Substitutions in an antibody Fv modelled against a Cellulomonas phage-associated protein

The starting design was an antibody Fv placed against a phage-associated protein from Cellulomonas, of which the sequence used may represent one domain. It sat mainly on target strands and loops, using CDR-H2, CDR-H3, CDR-L1, CDR-L3 and part of the VL framework.

Target: MVILGDAIAAELPGLRAEAEARMRDTCAVRRVTGTATDAAGNVTPTLSEPVYGPGLAPHAGKCRVQATAAQEQTASLAEHTMTLQRYTVHVPVAAFEPAVGDVITIVDAVDDEHLAGRTFRVVALLHKSQATAYRLGVQEVTR

Starting design: VH: EVQLVESGGGLVQPGGSLRLSCAASGFTFSDALMSWVRQAPGKGPEWVANIYKSSSAIHYVDSVKGRFTISRDNAKNSLYLQMNSLRAEDTAVYYCARVDALYFYFDYWGQGTLVTVSS VL: DIQMTQSPSSLSASVGDRVTVTCRASEFILDHLNWYQQKPGKAPKVLIYAATTLHSGVPSRFSGSGSGTDFTLTISSLQPEDFATYYCQQSFGTSYTFGQGTKLEIK

In silico complex, binder last:
Amino acid sequence: MVILGDAIAAELPGLRAEAEARMRDTCAVRRVTGTATDAAGNVTPTLSEPVYGPGLAPHAGKCRVQATAAQEQTASLAEHTMTLQRYTVHVPVAAFEPAVGDVITIVDAVDDEHLAGRTFRVVALLHKSQATAYRLGVQEVTR
Amino acid sequence: EVQLVESGGGLVQPGGSLRLSCAASGFTFSDALMSWVRQAPGKGPEWVANIYKSSSAIHYVDSVKGRFTISRDNAKNSLYLQMNSLRAEDTAVYYCARVDALYFYFDYWGQGTLVTVSS
Amino acid sequence: DIQMTQSPSSLSASVGDRVTVTCRASEFILDHLNWYQQKPGKAPKVLIYAATTLHSGVPSRFSGSGSGTDFTLTISSLQPEDFATYYCQQSFGTSYTFGQGTKLEIK
């Protein structure tokens, strides 16, 4: 007798391959490594070289940038905030170890080309155990 | 070797039109974000427009909106700028430039073509 | 539009001097700040991108610093070929604006 959890685990490799096939966009992810203080006393982040992105094997920064659905915005409210997230970035499972605060620059977005060059901060990790893709809730960086 | 060669500059009267061309070689043009940047005599550079790979996204500096049209022909590796309703303040050297894919700076510039708008 | 303000507008210096040029953005631009050198009759040439990263082939006497709104280009020991005009440029938004330039002249 196959229990439901075992049936999902057996299908995961195929479902992950299907999710990756839909990742037609490209992004670069950089990690906050510290802070710097400008002349006015404002504290700003300093960033690593890309930990995920073009020129980095095996995925070369492939991703899917997607407008946040209304149901996903409701699920984010379970974290006790009323934050609206305009976009979700999907990356392959185990592509890198995502963290809240990571900075994502969109290199290319096939369906939304105007996003190229725009920079986002990871504000939520939305994926669960046995995920078919890592799902990152992002907000555009303005400060 | 990356090469960007602009052409089509010249002398034109106010209210006139001009079409600039840029021939690209040495890279996969259809994968590149491309831009026009101009520089008036004695002034710093001014970004004019950019155009994304499939021409689905285009941005202009406010001063040229409605008068200038950026376009590309990926089969011919060519970038264009159609300039209508030209004004004296449009007088500049116009550069074709490629935008870096990772960090979005202007990594290659052509030699420029001079546009002079004068009565 | 994000306005970029350079200081000083012009600077006189001697070969061997340490030179510093500043650039201030009107809005937060993270580290999306690029520096260009331009010599008369030539197109600008990128020196530094992402505020601090030297472009390939640029001499190590050039360095950049800053994040957020305030940025600095430094030439540690000025050479004769460094007399030029320097521009900063932001690539944070969908419009790419340049500073007005700093002209570096031989004293």
């Amino acid at each position: 007798m196959v229990i439901l959890g075992d049936a999902i685990a057996a299908e995961l490799p195929g479902l992950r391959a299907e999710a990756e096939a839909r990742m037609r966009d490209t992004c670069a992810v950089r990690r906050v490594t510290g802070t710097a203080t400008d002349a006015a006393g404002n504290v700003t982040p300093t960033l690593s070289e890309p930990v995920y992105g073009p020129g980095l094997a095996p995925h070369a920064g492939k991703c899917r940038v997607q407008a946040t659905a209304a149901q996903e915005q409701t699920a984010s409210l379970a974290e006790h905030t009323m934050t609206l997230q305009r976009y979700t970035v999907h990356v392959p499972v185990a592509a890198f170890e995502p963290a809240v605060g990571d900075v994502i620059t969109i290199v290319d977005a096939v369906d939304d080309e105007h996003l190229a060059g725009r920079t986002f901060r990871v504000v939520a990790l939305l994926h669960k155990s046995q995920a078919t893709a890592y799902r990152l809730g992002v907000q555009e960086v303005t400060r | 070797e990356v090469q960007l060669v602009e052409s089509g500059g010249g002398l034109v009267q106010p209210g006139g039109s001009l079409r600039l061309s840029c021939a690209a070689s040495g890279f996969t043009f259809s994968d590149a974000l491309m831009s026009w940047v101009r520089q008036a005599p004695g002034k710093g550079p001014e970004w004019v427009a950019n155009i994304y790979k499939s021409s689905s996204a285009i941005h202009y500096v406010d001063s040229v909106k409605g008068r200038f049209t950026i376009s590309r022909d990926n089969a011919k590796n060519s970038l264009y700028l159609q300039m209508n309703s030209l004004r004296a303040e449009d007088t500049a050297v116009y550069y074709c430039a490629r935008v870096d894919a990772l960090y979005f700076y202007f990594d290659y510039w052509g030699q420029g073509t001079l546009v002079t708008v004068s009565s | 539009d994000i306005q970029m303000t350079q200081s000083p507008s012009s600077l006189s210096a001697s070969v061997g001097d340490r030179v510093t040029v500043t650039c201030r953005a009107s809005e937060f631009i993270l580290d999306h700040l690029n520096w260009y050198q331009q010599k008369p009759g030539k197109a600008p040439k990128v020196l530094i991108y992402a505020a601090t990263t030297l472009h390939s082939g640029v001499p190590s006497r050039f360095s950049g610093s800053g994040s957020g709104t305030d940025f600095t280009l430094t030439i540690s020991s000025l050479q004769p070929e460094d007399f030029a005009t320097y521009y900063c440029q932001q690539s944070f938004g969908t419009s790419y604006t340049f500073g007005q330039g700093t002209k570096l002249e031989i004293k």

All structures and outcomes described here were computed from models of the interface, and none was measured. Numbering is sequential along each chain, and binder residues carry the prefix VH or VL.

In CDR-H2, VH Y52 and VH A57 packed against target E113, VH S54 and VH S56 hydrogen-bonded to it, and VH K53 formed a salt bridge with target D108. In CDR-H3, VH Y103 hydrogen-bonded to target E49, and VH F104 rested on target T105, A116 and G117. In CDR-L1, VL F28 covered target T44, V141 and R143, VL L30 met target P45 and L47, VL D31 paired with target R30, and VL H32 lay against target T119. Each candidate was built from and compared with the best design so far, termed the reference.

The first candidate, VH I58V/VL T94N, was predicted to improve binding. Neither isoleucine nor valine at VH 58 made steady contact with the target. In CDR-L3, VL T94 had also lacked a steady contact, whereas the asparagine brushed target H114 and A116. Meanwhile, VH Y52 lost its packing on target E113, and VH K53 lost its packing and salt bridge with target D108. These contacts do not readily explain the gain, and neither substitution could be credited alone. Both were carried forward.

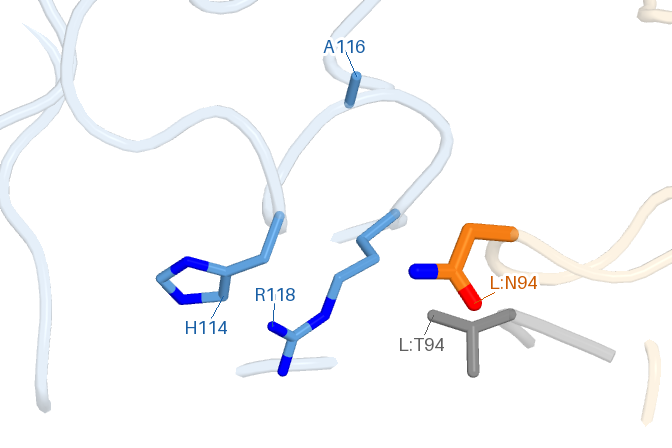
VL T94N near target H114, A116 and R118, with the old side chain in gray, the new one in orange and target residues in blue. Only one of the repeated predictions is pictured each time, with dashes for its possible hydrogen bonds; some don't hold up in repeat predictions, and the text doesn't count them.

With VL F92H, predicted binding was improved. The phenylalanine in CDR-L3 had packed against target V141, while the histidine only grazed V141 and T119. A smaller, more polar ring may suit this spot beside a threonine, although the lighter contact leaves the cause uncertain. This candidate became the reference.

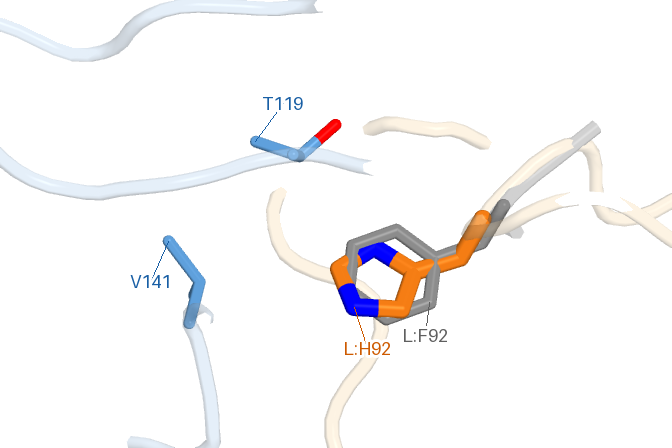
VL F92H beside target T119 and V141.

VL N94K was predicted to be severely damaging. The asparagine had lightly touched target H114, A116, G117 and R118, and with lysine the complex could not be modelled with confidence. Threonine and asparagine, both short and neutral, had been accommodated, so the length of lysine or its positive charge near target R118 may have been responsible. The asparagine was retained.

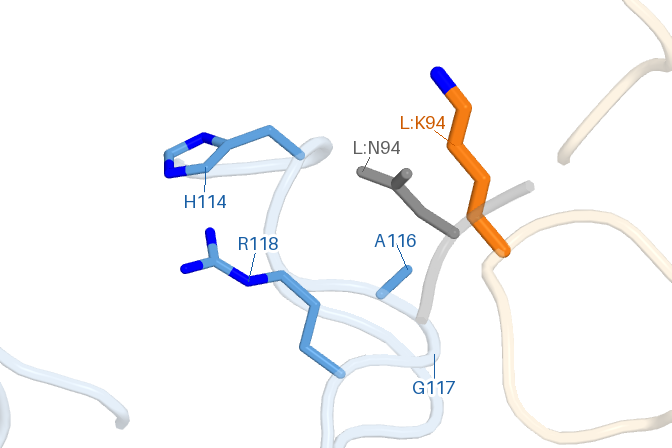
VL N94K with target H114, A116, G117 and R118.

VH H59F gave a much poorer predicted binder. The histidine in CDR-H2 had packed on target A116. The phenylalanine instead lay against target L4 and I8, with the Fv in a different pose. The more hydrophobic ring may have favored this nonpolar patch, but its new contacts accompanied a worse interface, and the reference was unchanged.

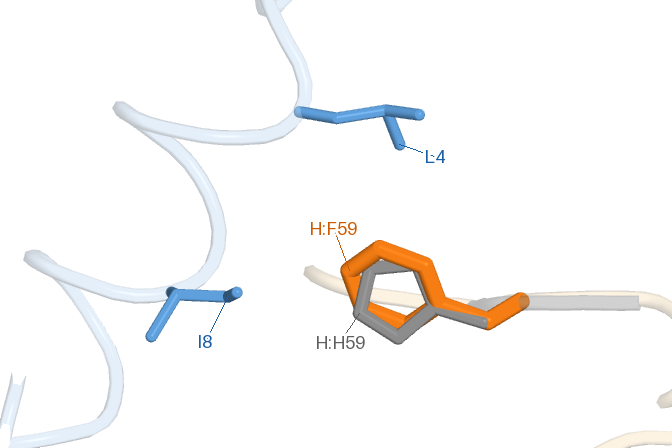
VH H59F with target L4 and I8, the earlier binder superposed on the candidate's pose.

VL H32F was expected to hurt binding greatly. The histidine in CDR-L1 had rested against target T119, and no reliable pose emerged for the phenylalanine. Both side chains are aromatic, which suggests that the smaller size or the polarity of the imidazole mattered beside the threonine. The substitution was discarded.

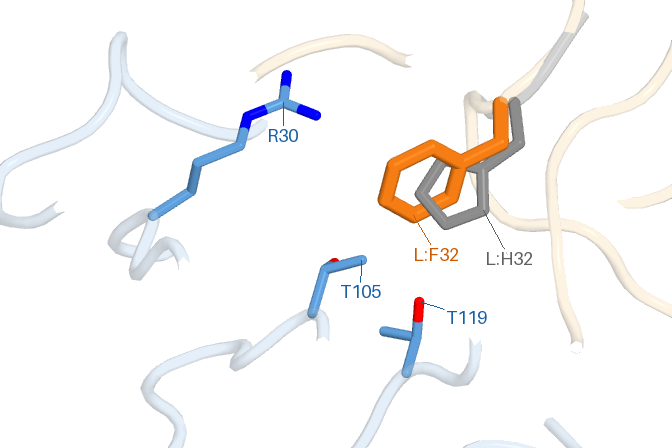
VL H32F among target R30, T105 and T119.

For VL D31T, predicted binding was sharply reduced. The aspartate in CDR-L1 had formed a salt bridge with target R30, whereas the threonine candidate had no dependable placement on the target. A neutral hydroxyl cannot balance an arginine as a carboxylate does, so loss of the charge pair was the likely cause. The aspartate stayed.

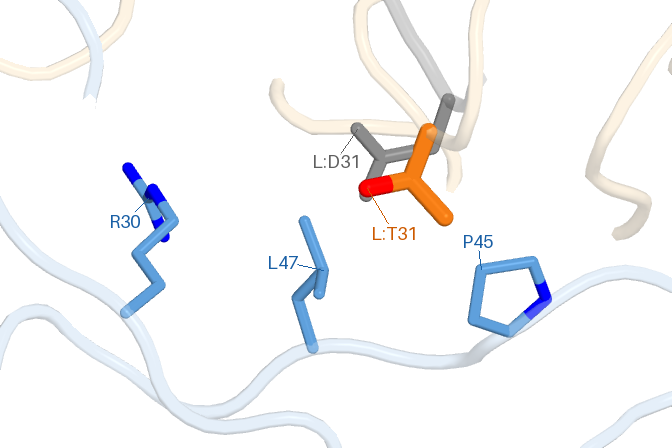
VL D31T with target R30, P45 and L47.

VL G93L was predicted to impair binding markedly. The glycine in CDR-L3 had just reached target G117 and R118, and leucine left the pose unresolved. There may have been no room for a side chain, or the loop may have needed the backbone freedom of glycine. The reference was kept.

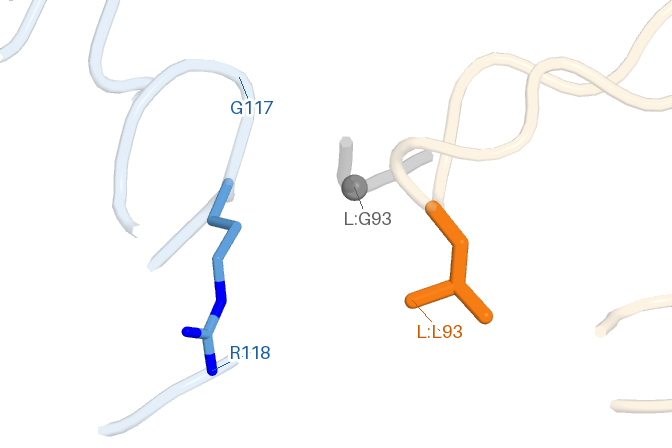
VL G93L near target G117 and R118, the candidate superposed on the earlier design's pose.

VH A101L produced a far poorer predicted binder. The alanine in CDR-H3 had made glancing contact with target V107, while the leucine candidate yielded no trustworthy complex. Although leucine is chemically compatible with valine, the space may have admitted little more than a methyl group. Alanine was retained.

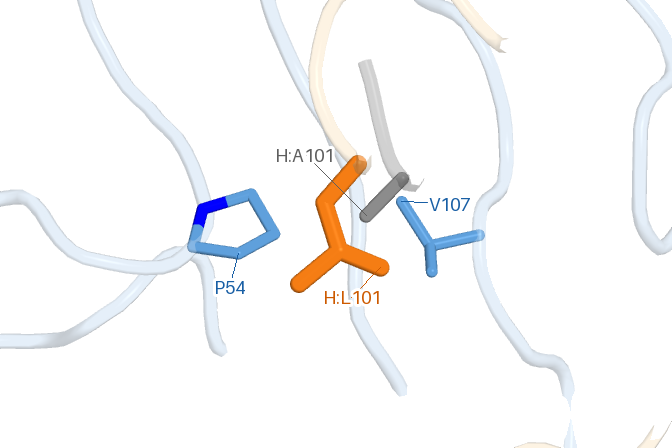
VH A101L beside target P54 and V107.

VL H92I was expected to hurt binding substantially. The histidine had skimmed target T119 and V141, and with isoleucine the Fv could not be placed confidently. Since both phenylalanine and histidine had been accommodated, this position may accept a flat ring more readily than a β-branched side chain. The histidine remained.

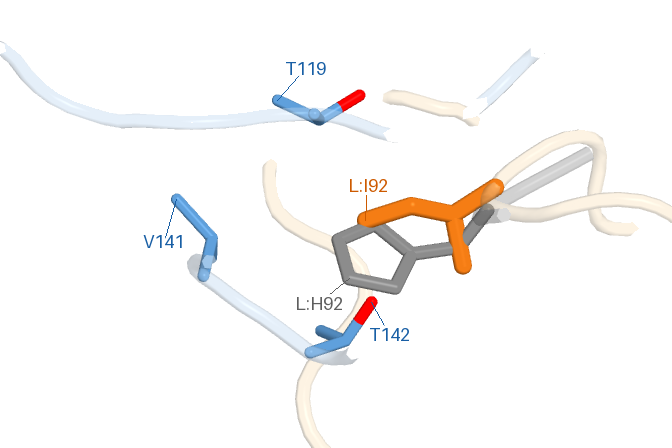
VL H92I with target T119, V141 and T142.

The pair VH A101T/Y103W was predicted to be highly damaging. In the reference, VH A101 grazed target V107, and VH Y103 packed on target R30 while hydrogen-bonding to target E49. The candidate had no reliable pose. Threonine added bulk where leucine had already fared badly, and tryptophan replaced the hydroxyl-bearing ring with a larger one, so either could have been responsible. Neither was kept.

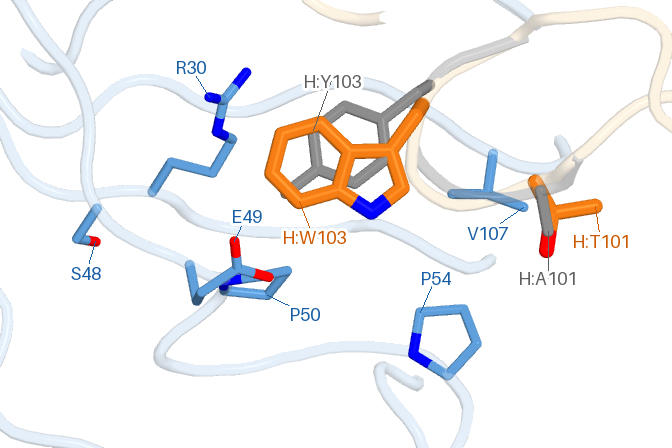
VH A101T/Y103W with target R30, S48, E49, P50, P54 and V107, the candidate superposed on the earlier design's pose.

VH V99Y was predicted to be strongly advantageous. Neither the valine nor the tyrosine, at the base of CDR-H3, contacted the target steadily. New packing appeared elsewhere, with VH Y52 on target T26, VH H59 on target E113 and VH L102 on target G53. The larger ring may have supported the surrounding loops from within the Fv and so seated them better. This candidate became the reference.

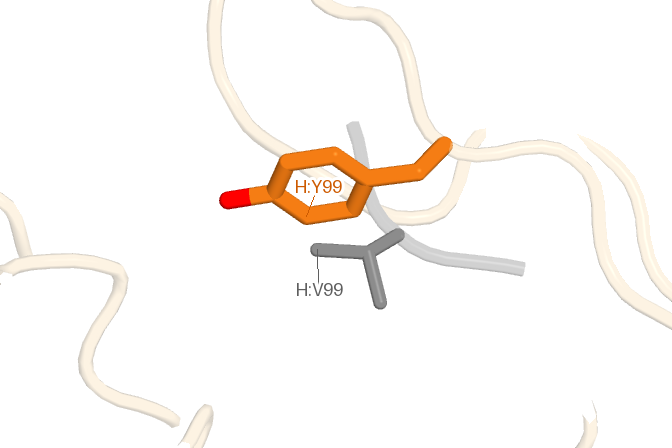
VH V99Y, with no target residue close enough to be drawn.

With VL G93S, predicted binding was greatly reduced. In the new reference, the glycine formed a main-chain hydrogen bond with the backbone of target G117. The serine made no steady contact, the pose shifted, and VH H59 lost its packing on target E113. Together with the leucine result, this suggested that even a small side chain disturbs the close approach of the two backbones. Glycine was retained.

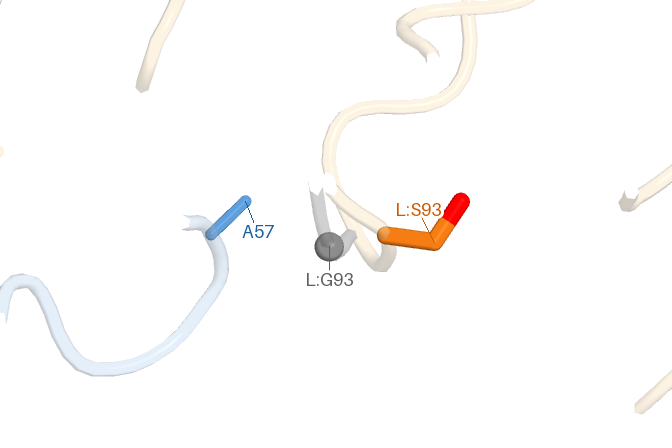
VL G93S with target A57, the earlier binder superposed on the candidate's pose.

VH L102S was predicted to impair binding severely. The leucine in CDR-H3 had packed across target P50, G53, P54 and L56, whereas serine only brushed target P50 and G55. VH Y103 gained packing on target E49, as did VL H92 on target T119, but the contact of VH H59 with target E113 and the VL G93 backbone hydrogen bond disappeared. Serine was probably too small and polar to cover this largely nonpolar loop, and it was not adopted.

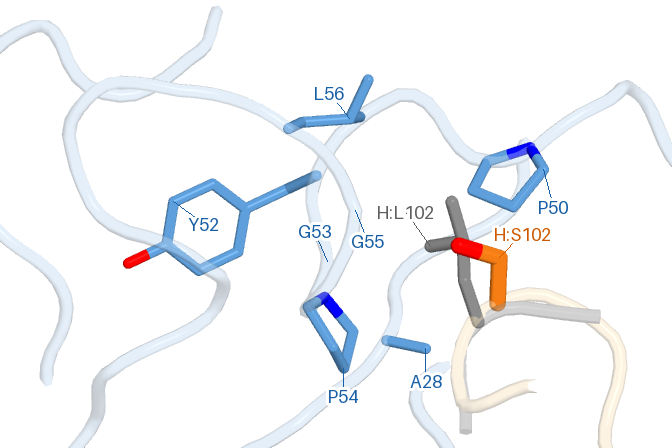
VH L102S with target A28, P50, Y52, G53, P54, G55 and L56.

VH Y52R/VL H32L was a poorer predicted binder. VH Y52 had packed on target T26, V107 and D108, while the arginine hydrogen-bonded to the V107 backbone and lay against D108 and A116. At VL 32, the packing of histidine on target T119 gave way to slight leucine contacts with target R30 and T119. VH H59 also lost contact with target E113, and VL F28 with target T44. The new hydrogen bond apparently did not offset the lost packing, though the two substitutions could not be separated. The reference stood.

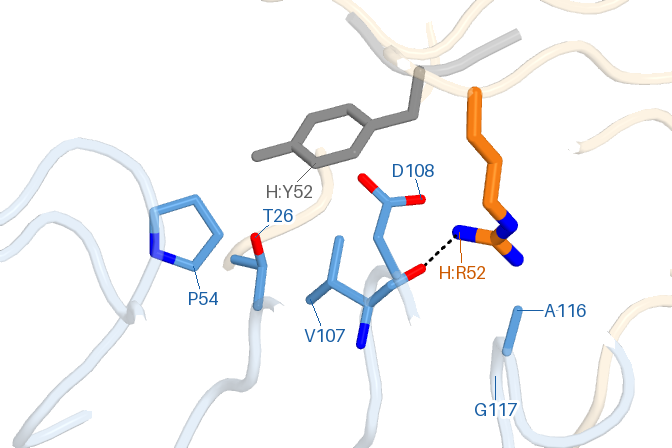
VH Y52R with target T26, P54, V107, D108, A116 and G117.

The best design overall therefore carried VH I58V/V99Y and VL F92H/T94N. It was a far better predicted binder than the starting design, and its interface was modelled with confidence.

Final design: VH: EVQLVESGGGLVQPGGSLRLSCAASGFTFSDALMSWVRQAPGKGPEWVANIYKSSSAVHYVDSVKGRFTISRDNAKNSLYLQMNSLRAEDTAVYYCARYDALYFYFDYWGQGTLVTVSS VL: DIQMTQSPSSLSASVGDRVTVTCRASEFILDHLNWYQQKPGKAPKVLIYAATTLHSGVPSRFSGSGSGTDFTLTISSLQPEDFATYYCQQSHGNSYTFGQGTKLEIK

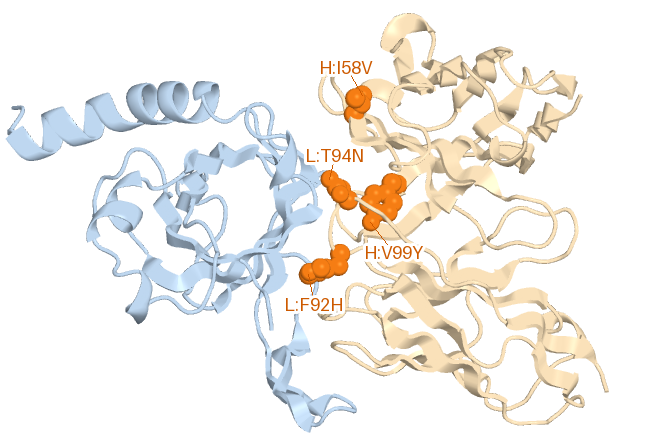
The whole final complex, with the target in pale blue, the binder in pale orange and side chains that differ from the start as orange spheres.

For this target, the predictions favored a hydrophobic side chain at VH 102 over the target P50–L56 loop, an acidic one at VL 31 opposite target R30, and glycine at VL 93 against the target G117 backbone. Histidine was preferred at VH 59 near target E113 and A116, at VL 32 on target T119, and at VL 92. Small residues suited VH 101 and VL 94, and tyrosine at VH 99 appeared to help indirectly. VH Y52 and VH Y103 also carried the interface but were replaced only in paired substitutions, while the contacts of VH F104, VL F28, VL L30 and VL S67 persisted untested. The models argued against added bulk at VH 101 or VL 93, lysine at VL 94, removal of the VL 31 charge, a small polar residue at VH 102, and purely hydrophobic replacements for the three histidines.